A protein surface that mixes aromatic and aliphatic side chains with charged ones poses a two-sided chemical problem: a binder must cover the nonpolar groups without stripping water from charges it cannot pair. The largely helical site considered here, on a plasmid stabilization protein from Bacteroidota, is such a surface. The binder is a nanobody (VHH). All structures and binding effects described below are computed predictions, not measurements.

Target sequence: MGKKIIWSSNALEQLEDIHFYILFESKSIQVADKVVDKIFDSTEILKSKPEIYKLDPKKDNNDGSFRVYFVYDYMISYRITPENIQILRIRHTSRKPKNF

Starting nanobody: EVQLVESGGGVVQPGGSLRLSCAASGFTSSIAQMRWYRQAAGIERELIASILRSGATYYVDSVKGRFTISRDNSENTMYLQMNSLRAEDTGLYYCAALEVYKEGGFGRIRNYWGQGTLVTVSS

Predicted starting complex, target first:
């Protein structure tokens, strides 16, 4: 029996932006859908093995609950709570924040 | 039932303008992206413009500066203002929408399509 996955509104909006960016770059909805599906599917292991990935090095006073991992070139940040796994952010690893 | 309904198509002379609308209904969550595609006879649909919930936009080069996509998030309605129309803009114009949501603990994406509205640019 594992924890529930809870997506923050920020993470969902970032996933929407990623889909838009990939659709623009690849001209293929199939490619954009596949990348987003892979990111969604990647969270499944966290239900049973929440501590499988490394601590977020950018989080001050990290009590072991803030963690990060990668899918393709996207970094996924999450938090472990007693009841849930919270998906906090998804960001491209080589891209600075900018307008699309 | 989820529906996308296009309107505003018609016949116009070269250099003319048309405004297309796409009304979305039946969605249980907010729509992340809305898009316009066009399909000329004998050719596959091509993406021509997109708009995010945030208002960020994308256009293919052939329509930049002539077409403007916009959306009213409060009514889930998207518009395409088409100016300086050319014969090569003739085709069937489809709207599409992307919904990102959670179902049964998993994230889901879903793409929806309208039926299309015909634009004819001819003398």
């Amino acid at each position: 029996m594992g924890k529930k996955i809870i997506w923050s509104s920020n993470a969902l909006e970032q996933l929407e932006d990623i889909h838009f960016y990939i659709l623009f770059e690849s001209k293929s909805i199939q490619v954009a859908d596949k990348v987003v599906d892979k990111i969604f599917d990647s969270t499944e292991i966290l239900k049973s093995k929440p501590e499988i990935y490394k601590l977020d090095p950018k989080k001050d006073n990290n009590d072991g609950s803030f963690r990060v991992y990668f899918v393709y070139d996207y970094m996924i940040s999450y938090r472990i709570t007693p009841e849930n796994i919270q998906i906090l952010r998804i960001r491209h690893t080589s891209r600075k924040p900018k307008n699309f | 039932e989820v529906q996308l309904v296009e309107s505003g198509g018609g016949v116009v002379q070269p250099g003319g303008s048309l405004r297309l609308s796409c009304a979305a209904s039946g969605f249980t969550s907010s729509i992340a992206q809305m898009r316009w595609y066009r399909q000329a006879a004998g050719i596959e649909r091509e993406l021509i413009a997109s708009i995010l919930r945030s208002g960020a936009t994308y256009y293919v080069d052939s329509v930049k500066g002539r077409f403007t996509i916009s959306r009213d998030n409060s009514e889930n309605t998207m518009y395409l203002q088409m100016n300086s129309l050319r014969a090569e803009d003739t085709g069937l114009y489809y709207c599409a929408a992307l919904e990102v949501y959670k179902e049964g603990g998993f994230g889901r994406i879903r793409n929806y399509w309208g039926q299309g509205t015909l634009v004819t640019v001819s003398s």

Residues are numbered sequentially along each chain, not by an antibody convention. Each variant is made from, and compared with, the working design, meaning the best-ranked sequence up to that point. Initially this is the starting nanobody, which cannot be placed on the target with confidence.

The Q33R change in CDR1 is predicted to impair binding. Neither the glutamine nor the arginine form has a reliable position on the target, so the cost of the longer, positively charged side chain cannot be traced to a contact. The binder keeps Gln33.

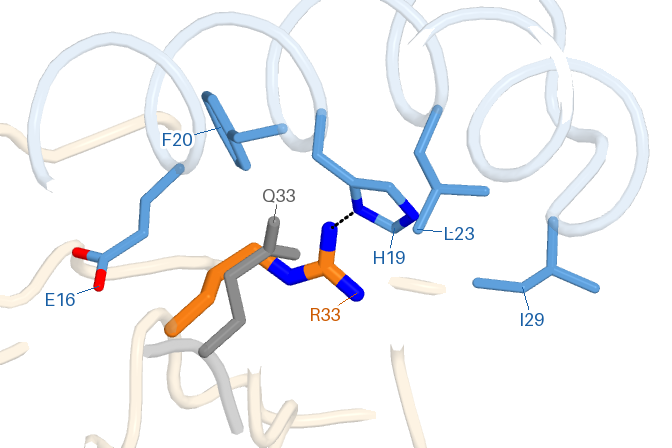
The Q33R change, with the old side chain in gray, the new one in orange, and target residues Glu16, His19, Phe20, Leu23 and Ile29 in blue. These views use one predicted model apiece and draw its polar contacts as dashes; some don't hold up in repeat predictions, and the text doesn't count them.

A variant combining L98Y and G107D, both in CDR3, is predicted to destabilize the complex. One change introduces a bulky aromatic ring, and the other puts a negative charge in place of a flexible glycine. The binding geometry remains uncertain and the two effects cannot be separated. Neither change is retained.

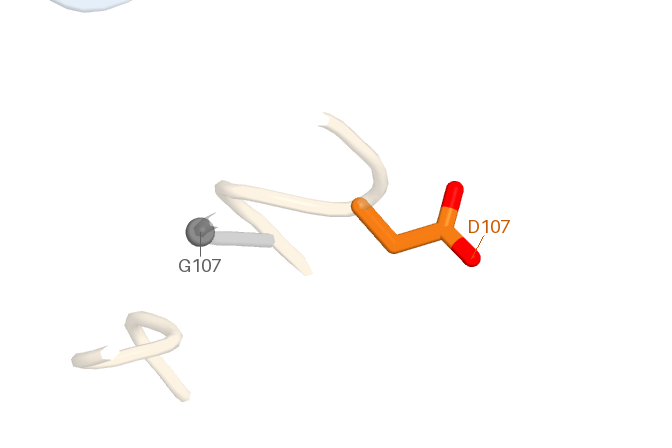
The G107D change, with the old binder laid onto the new pose and no target residue near enough to be drawn.

With R108E, which reverses a charge in CDR3, the modelled interface deteriorates. A glutamate might be unwelcome near the site's acidic residues, but without a dependable pose for either form this is conjecture. Arg108 stays in the binder.

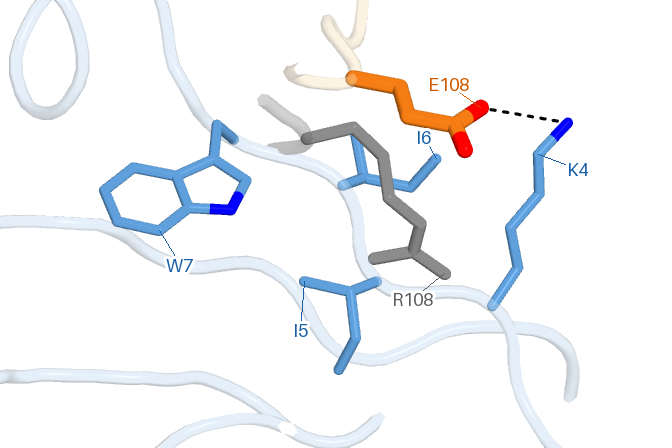
The R108E change beside target Lys4, Ile5, Ile6 and Trp7, with the old binder laid onto the new pose.

Together, the CDR3 changes L98I and F106N are predicted to impair binding. The first moves a side-chain branch closer to the backbone, while the second exchanges an aromatic ring for a small polar amide. No trustworthy contacts are available to explain the result, and both are dropped.

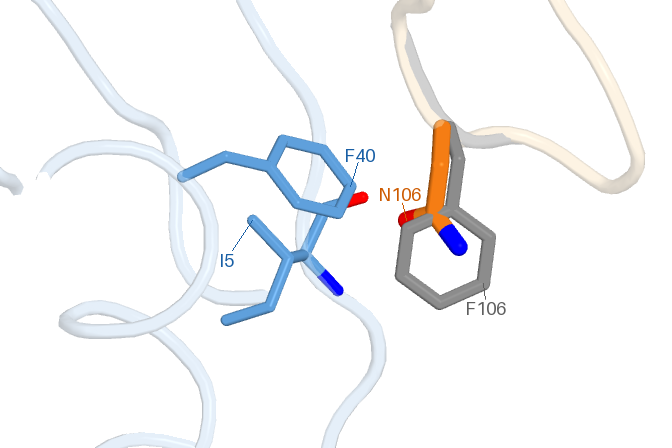
The F106N change beside target Ile5 and Phe40, with the old binder superimposed on the new pose.

Pairing Q33L in CDR1 with F106I in CDR3 is predicted to destabilize the complex. Both positions become aliphatic, and the nanobody's placement is still unresolved. The result counts against the pair without showing that each change is harmful alone. The starting sequence remains the working design.

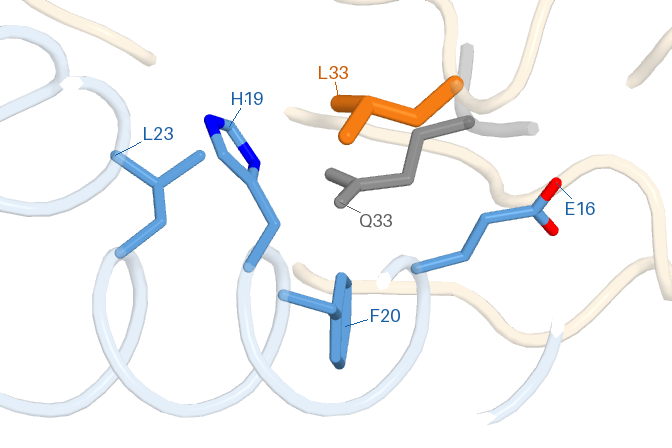
The Q33L change with target Glu16, His19, Phe20 and Leu23.

The Y58K change in CDR2 is predicted to improve binding greatly. Where the tyrosine form has no settled placement, this variant adopts a defined pose, with binder Lys58 lying against target Phe20 and Phe24. Although lysine is charged at its tip, its methylene chain can cover an aromatic face while the amino group stays solvated. A plausible inference is that this flexible chain fits beside the target's rings more easily than a rigid tyrosine does. Y58K enters the working design.

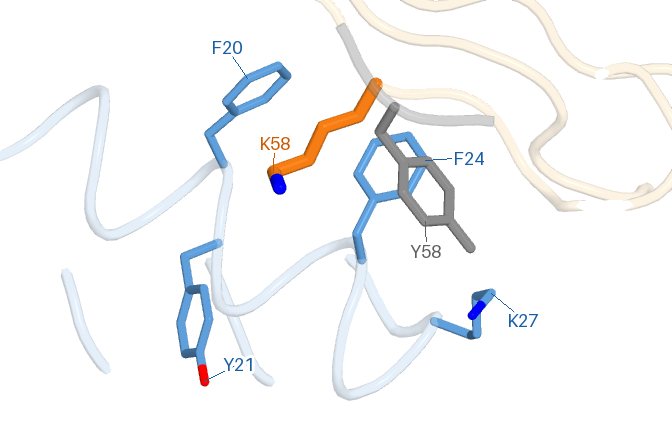
The Y58K change with target Phe20, Tyr21, Phe24 and Lys27.

On this background, L98F in CDR3 is predicted to destabilize the complex. Binder Leu98 rests against target His19, and phenylalanine meets the same residue without gaining another partner. The contacts alone do not explain the decline, though the larger ring may fit the space less well. Leucine is kept.

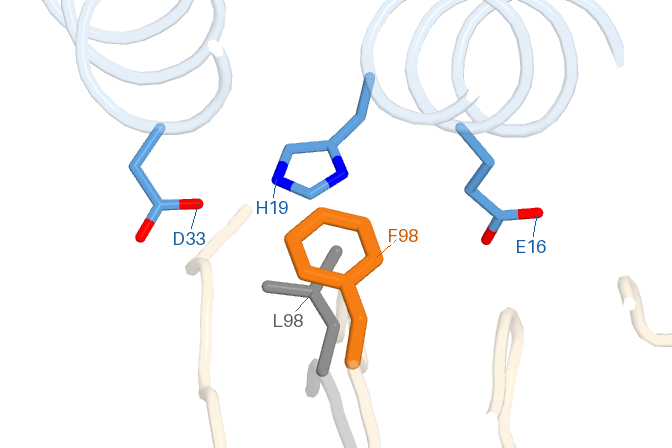
The L98F change with target Glu16, His19 and Asp33.

The modelled interface improves with F106L in CDR3. Binder Phe106 only grazes target Glu44, whereas leucine packs against it, presumably along the nonpolar stretch of the glutamate side chain. Binder Ile109 also gains contact with target Asp37, which suggests that the smaller residue lets this part of the loop settle closer to the helix. The working design now carries Y58K and F106L.

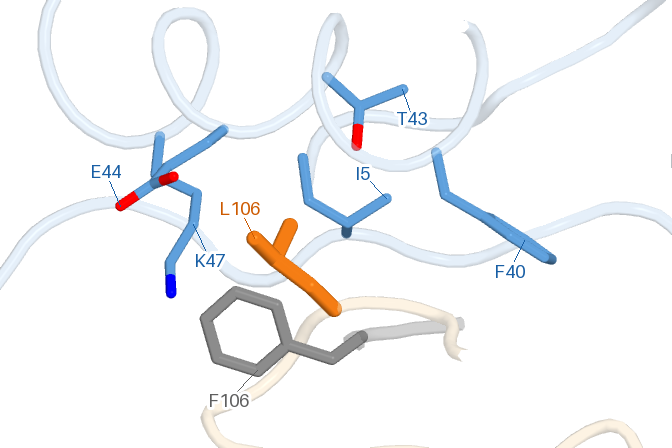
The F106L change with target Ile5, Phe40, Thr43, Glu44 and Lys47.

Repeated in the presence of binder Leu106, L98F is predicted to impair binding severely. Position 98 again contacts target His19 with either side chain, but hydrogen bonds disappear farther along CDR3: that from binder Lys102 to the backbone of target Ile5, and that between the backbone of binder Gly104 and target Lys47. Extra bulk near the base of the loop may therefore displace its tip. The binder retains Leu98.

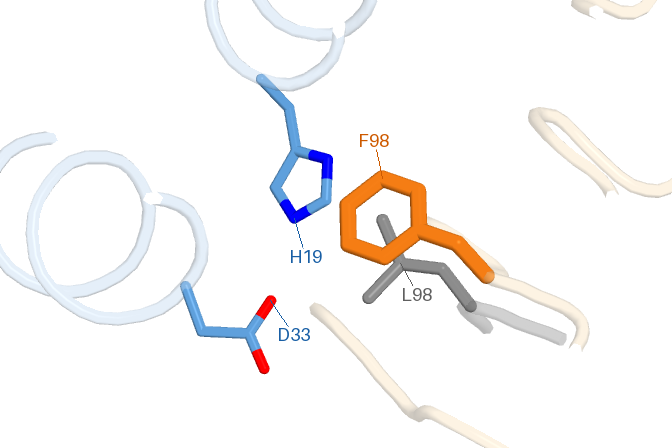
The L98F change with target His19 and Asp33.

The G105Y change in CDR3 is predicted to destabilize the complex. Binder Gly105 lies in marginal contact with target Ile5 and Lys47, and tyrosine, for all its size, merely brushes Lys47. The hydrogen bonds from binder Lys102 to target Ile5 and from binder Gly104 to target Lys47 are lost. Glycine allows backbone angles that other residues resist, so it may support the turn that aligns these bonds, and it is left in place.

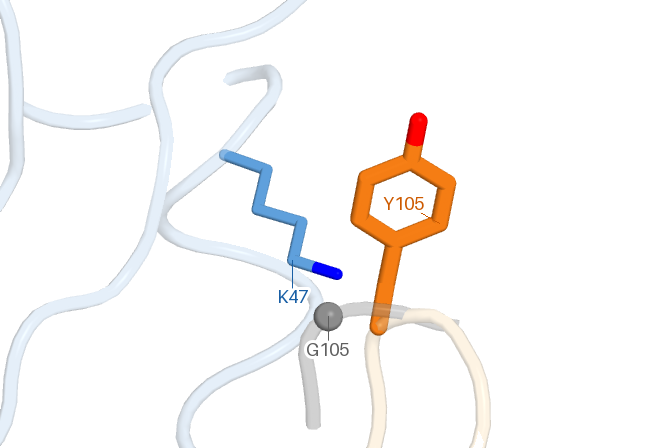
The G105Y change with target Lys47.

With Y59H in CDR2, predicted binding is essentially unchanged. Tyrosine and histidine both make only glancing contact with target Phe24, consistent with a peripheral position that tolerates different rings. The working design keeps Tyr59.

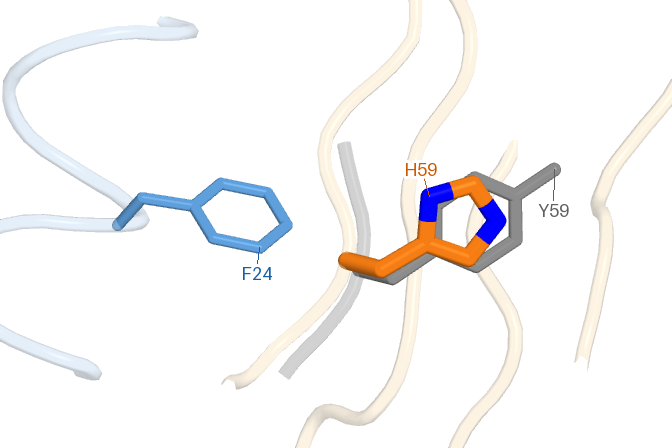
The Y59H change with target Phe24.

When Q33S in CDR1 is combined with A56F in CDR2, the modelled interface deteriorates sharply. Binder Gln33 forms a hydrogen bond with target His19, while the shorter serine has no persistent partner. At binder position 56, phenylalanine turns a faint contact with target Phe20 into packing. Target Ile29 meanwhile loses its contact with binder Arg35 and gains one with binder Asn111. The missing hydrogen bond is a likely contributor, but the new ring could also shift the binder, so the loss cannot be assigned to either change. Neither is carried forward.

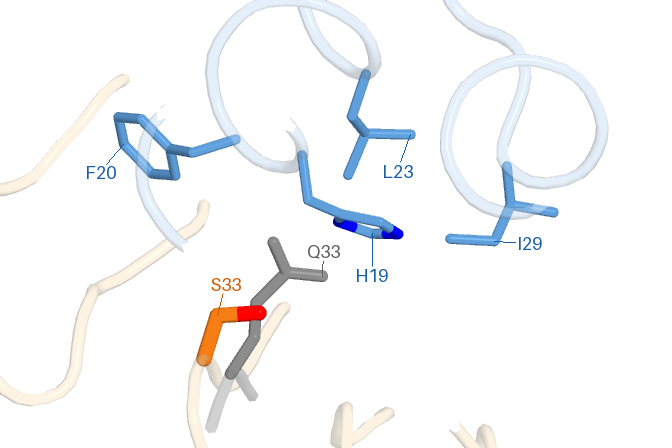
The Q33S change with target His19, Phe20, Leu23 and Ile29.

The R108A change in CDR3 is predicted to impair binding. Binder Arg108 forms a salt bridge with target Asp41, whereas alanine offers only a light touch on target Phe40. The backbone hydrogen bond between binder Gly104 and target Lys47 also disappears. The arginine appears both to pair a target charge and to steady the loop, a reading compatible with the earlier R108E result. It is retained.

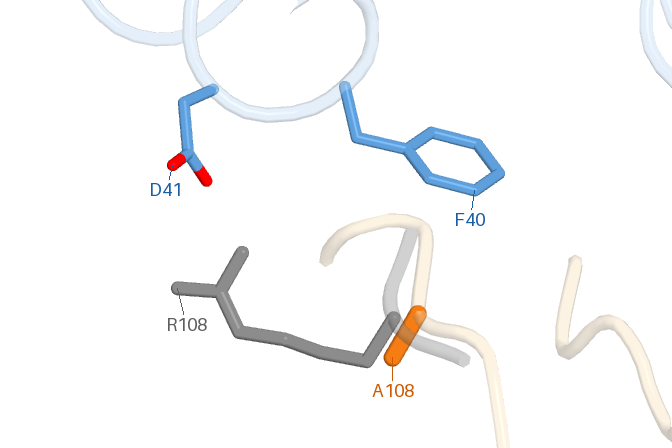
The R108A change with target Phe40 and Asp41.

A variant carrying Y59F in CDR2 and K102F in CDR3 is predicted to stabilize the complex. Binder position 59 still only skims target Phe24. At position 102, the lysine's hydrogen bond to the backbone of target Ile5 gives way to phenylalanine packing against target Trp7, Leu12 and Phe40. Covering this nonpolar cluster could well outweigh a hydrogen bond that competes with water. The contacts thus point toward K102F, although no variant isolates it. Both changes join the working design.

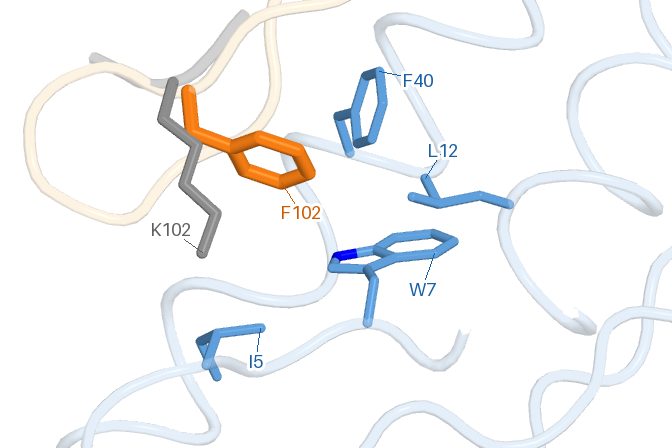
The K102F change with target Ile5, Trp7, Leu12 and Phe40.

The L106I change in CDR3 leaves the predicted stability of the complex about the same. Isoleucine sits against target Glu44 as leucine does, and although binder Phe102 loses its contact with target Phe40, no clear penalty follows. Either aliphatic isomer seems acceptable here. This hints that Q33L was the liability in its earlier pairing with F106I, though the backgrounds differ. Leu106 remains in the working design.

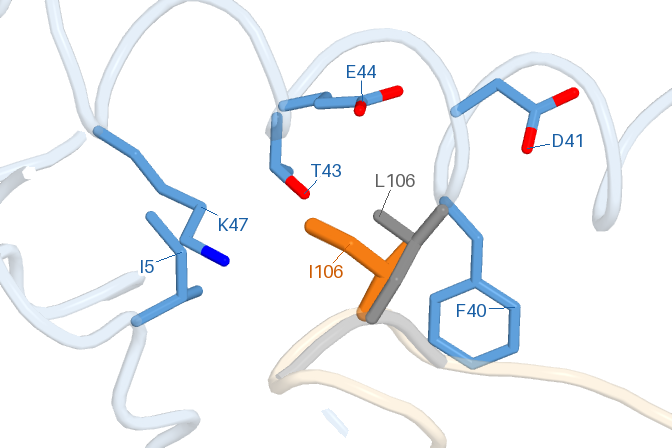
The L106I change with target Ile5, Phe40, Asp41, Thr43, Glu44 and Lys47.

The Q33K change in CDR1 is predicted to destabilize the complex markedly. With glutamine, the binder forms a hydrogen bond to target His19; with lysine, it can no longer be positioned reliably, so no new contacts can be described. A neutral amide can donate or accept a hydrogen bond, whereas charged lysine only donates and is costly to bury. The site probably favors glutamine's particular reach and polarity, which would also fit the poorer predictions for arginine and for the paired variants containing leucine or serine. Gln33 is kept.

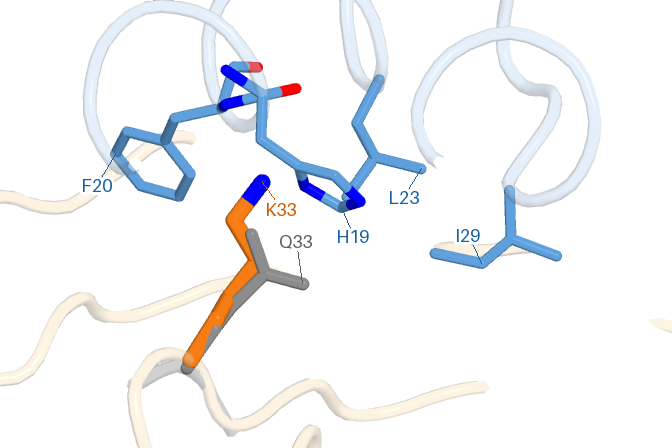
The Q33K change beside target His19, Phe20, Leu23 and Ile29, with the variant laid onto the earlier design's pose.

The best design overall carries Y58K, Y59F, K102F and F106L. Together these changes are predicted to improve binding greatly over the starting nanobody, and the resulting interface is modelled with confidence.

Final nanobody: EVQLVESGGGVVQPGGSLRLSCAASGFTSSIAQMRWYRQAAGIERELIASILRSGATKFVDSVKGRFTISRDNSENTMYLQMNSLRAEDTGLYYCAALEVYFEGGLGRIRNYWGQGTLVTVSS

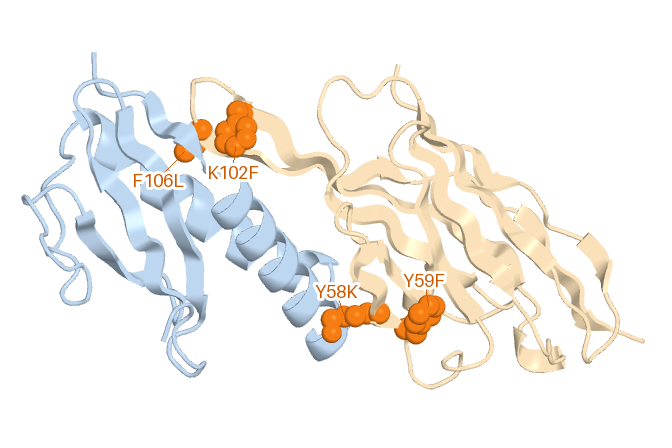
The whole final complex, with the target in pale blue, the binder in pale orange, and the side chains changed by Y58K, Y59F, K102F and F106L as orange spheres.

Against this target, the predictions favor a binder that covers both nonpolar regions of the site. Around target Phe20, Leu23 and Phe24, the cover comes from small or flexible side chains: binder Lys58, Ser50 and Leu52 in CDR2, framework Leu47, and Arg35 in CDR1. Around target Phe40 it comes from CDR3, where aromatic Phe102 also reaches target Trp7 and Leu12, and aliphatic Val100 and Ile109 lie along the helix. A medium-sized aliphatic residue, leucine or isoleucine, suits binder position 106 beside target Glu44.

The favored polar partners are a neutral glutamine at binder position 33 for target His19 and an arginine at 108 for target Asp41. Binder Arg53 and Asn111 also pair with target Glu16 and Asp33, respectively, although no variant tests them. Binder position 59 appears tolerant of different rings. The predictions argue against a positive charge at binder position 33, tyrosine at 58, aromatic bulk at 98, 105 or 106, and removal or reversal of the charge at 108. They favor a ring where a nonpolar cluster can receive it, and compact residues where CDR3 appears to need room to lie against the target.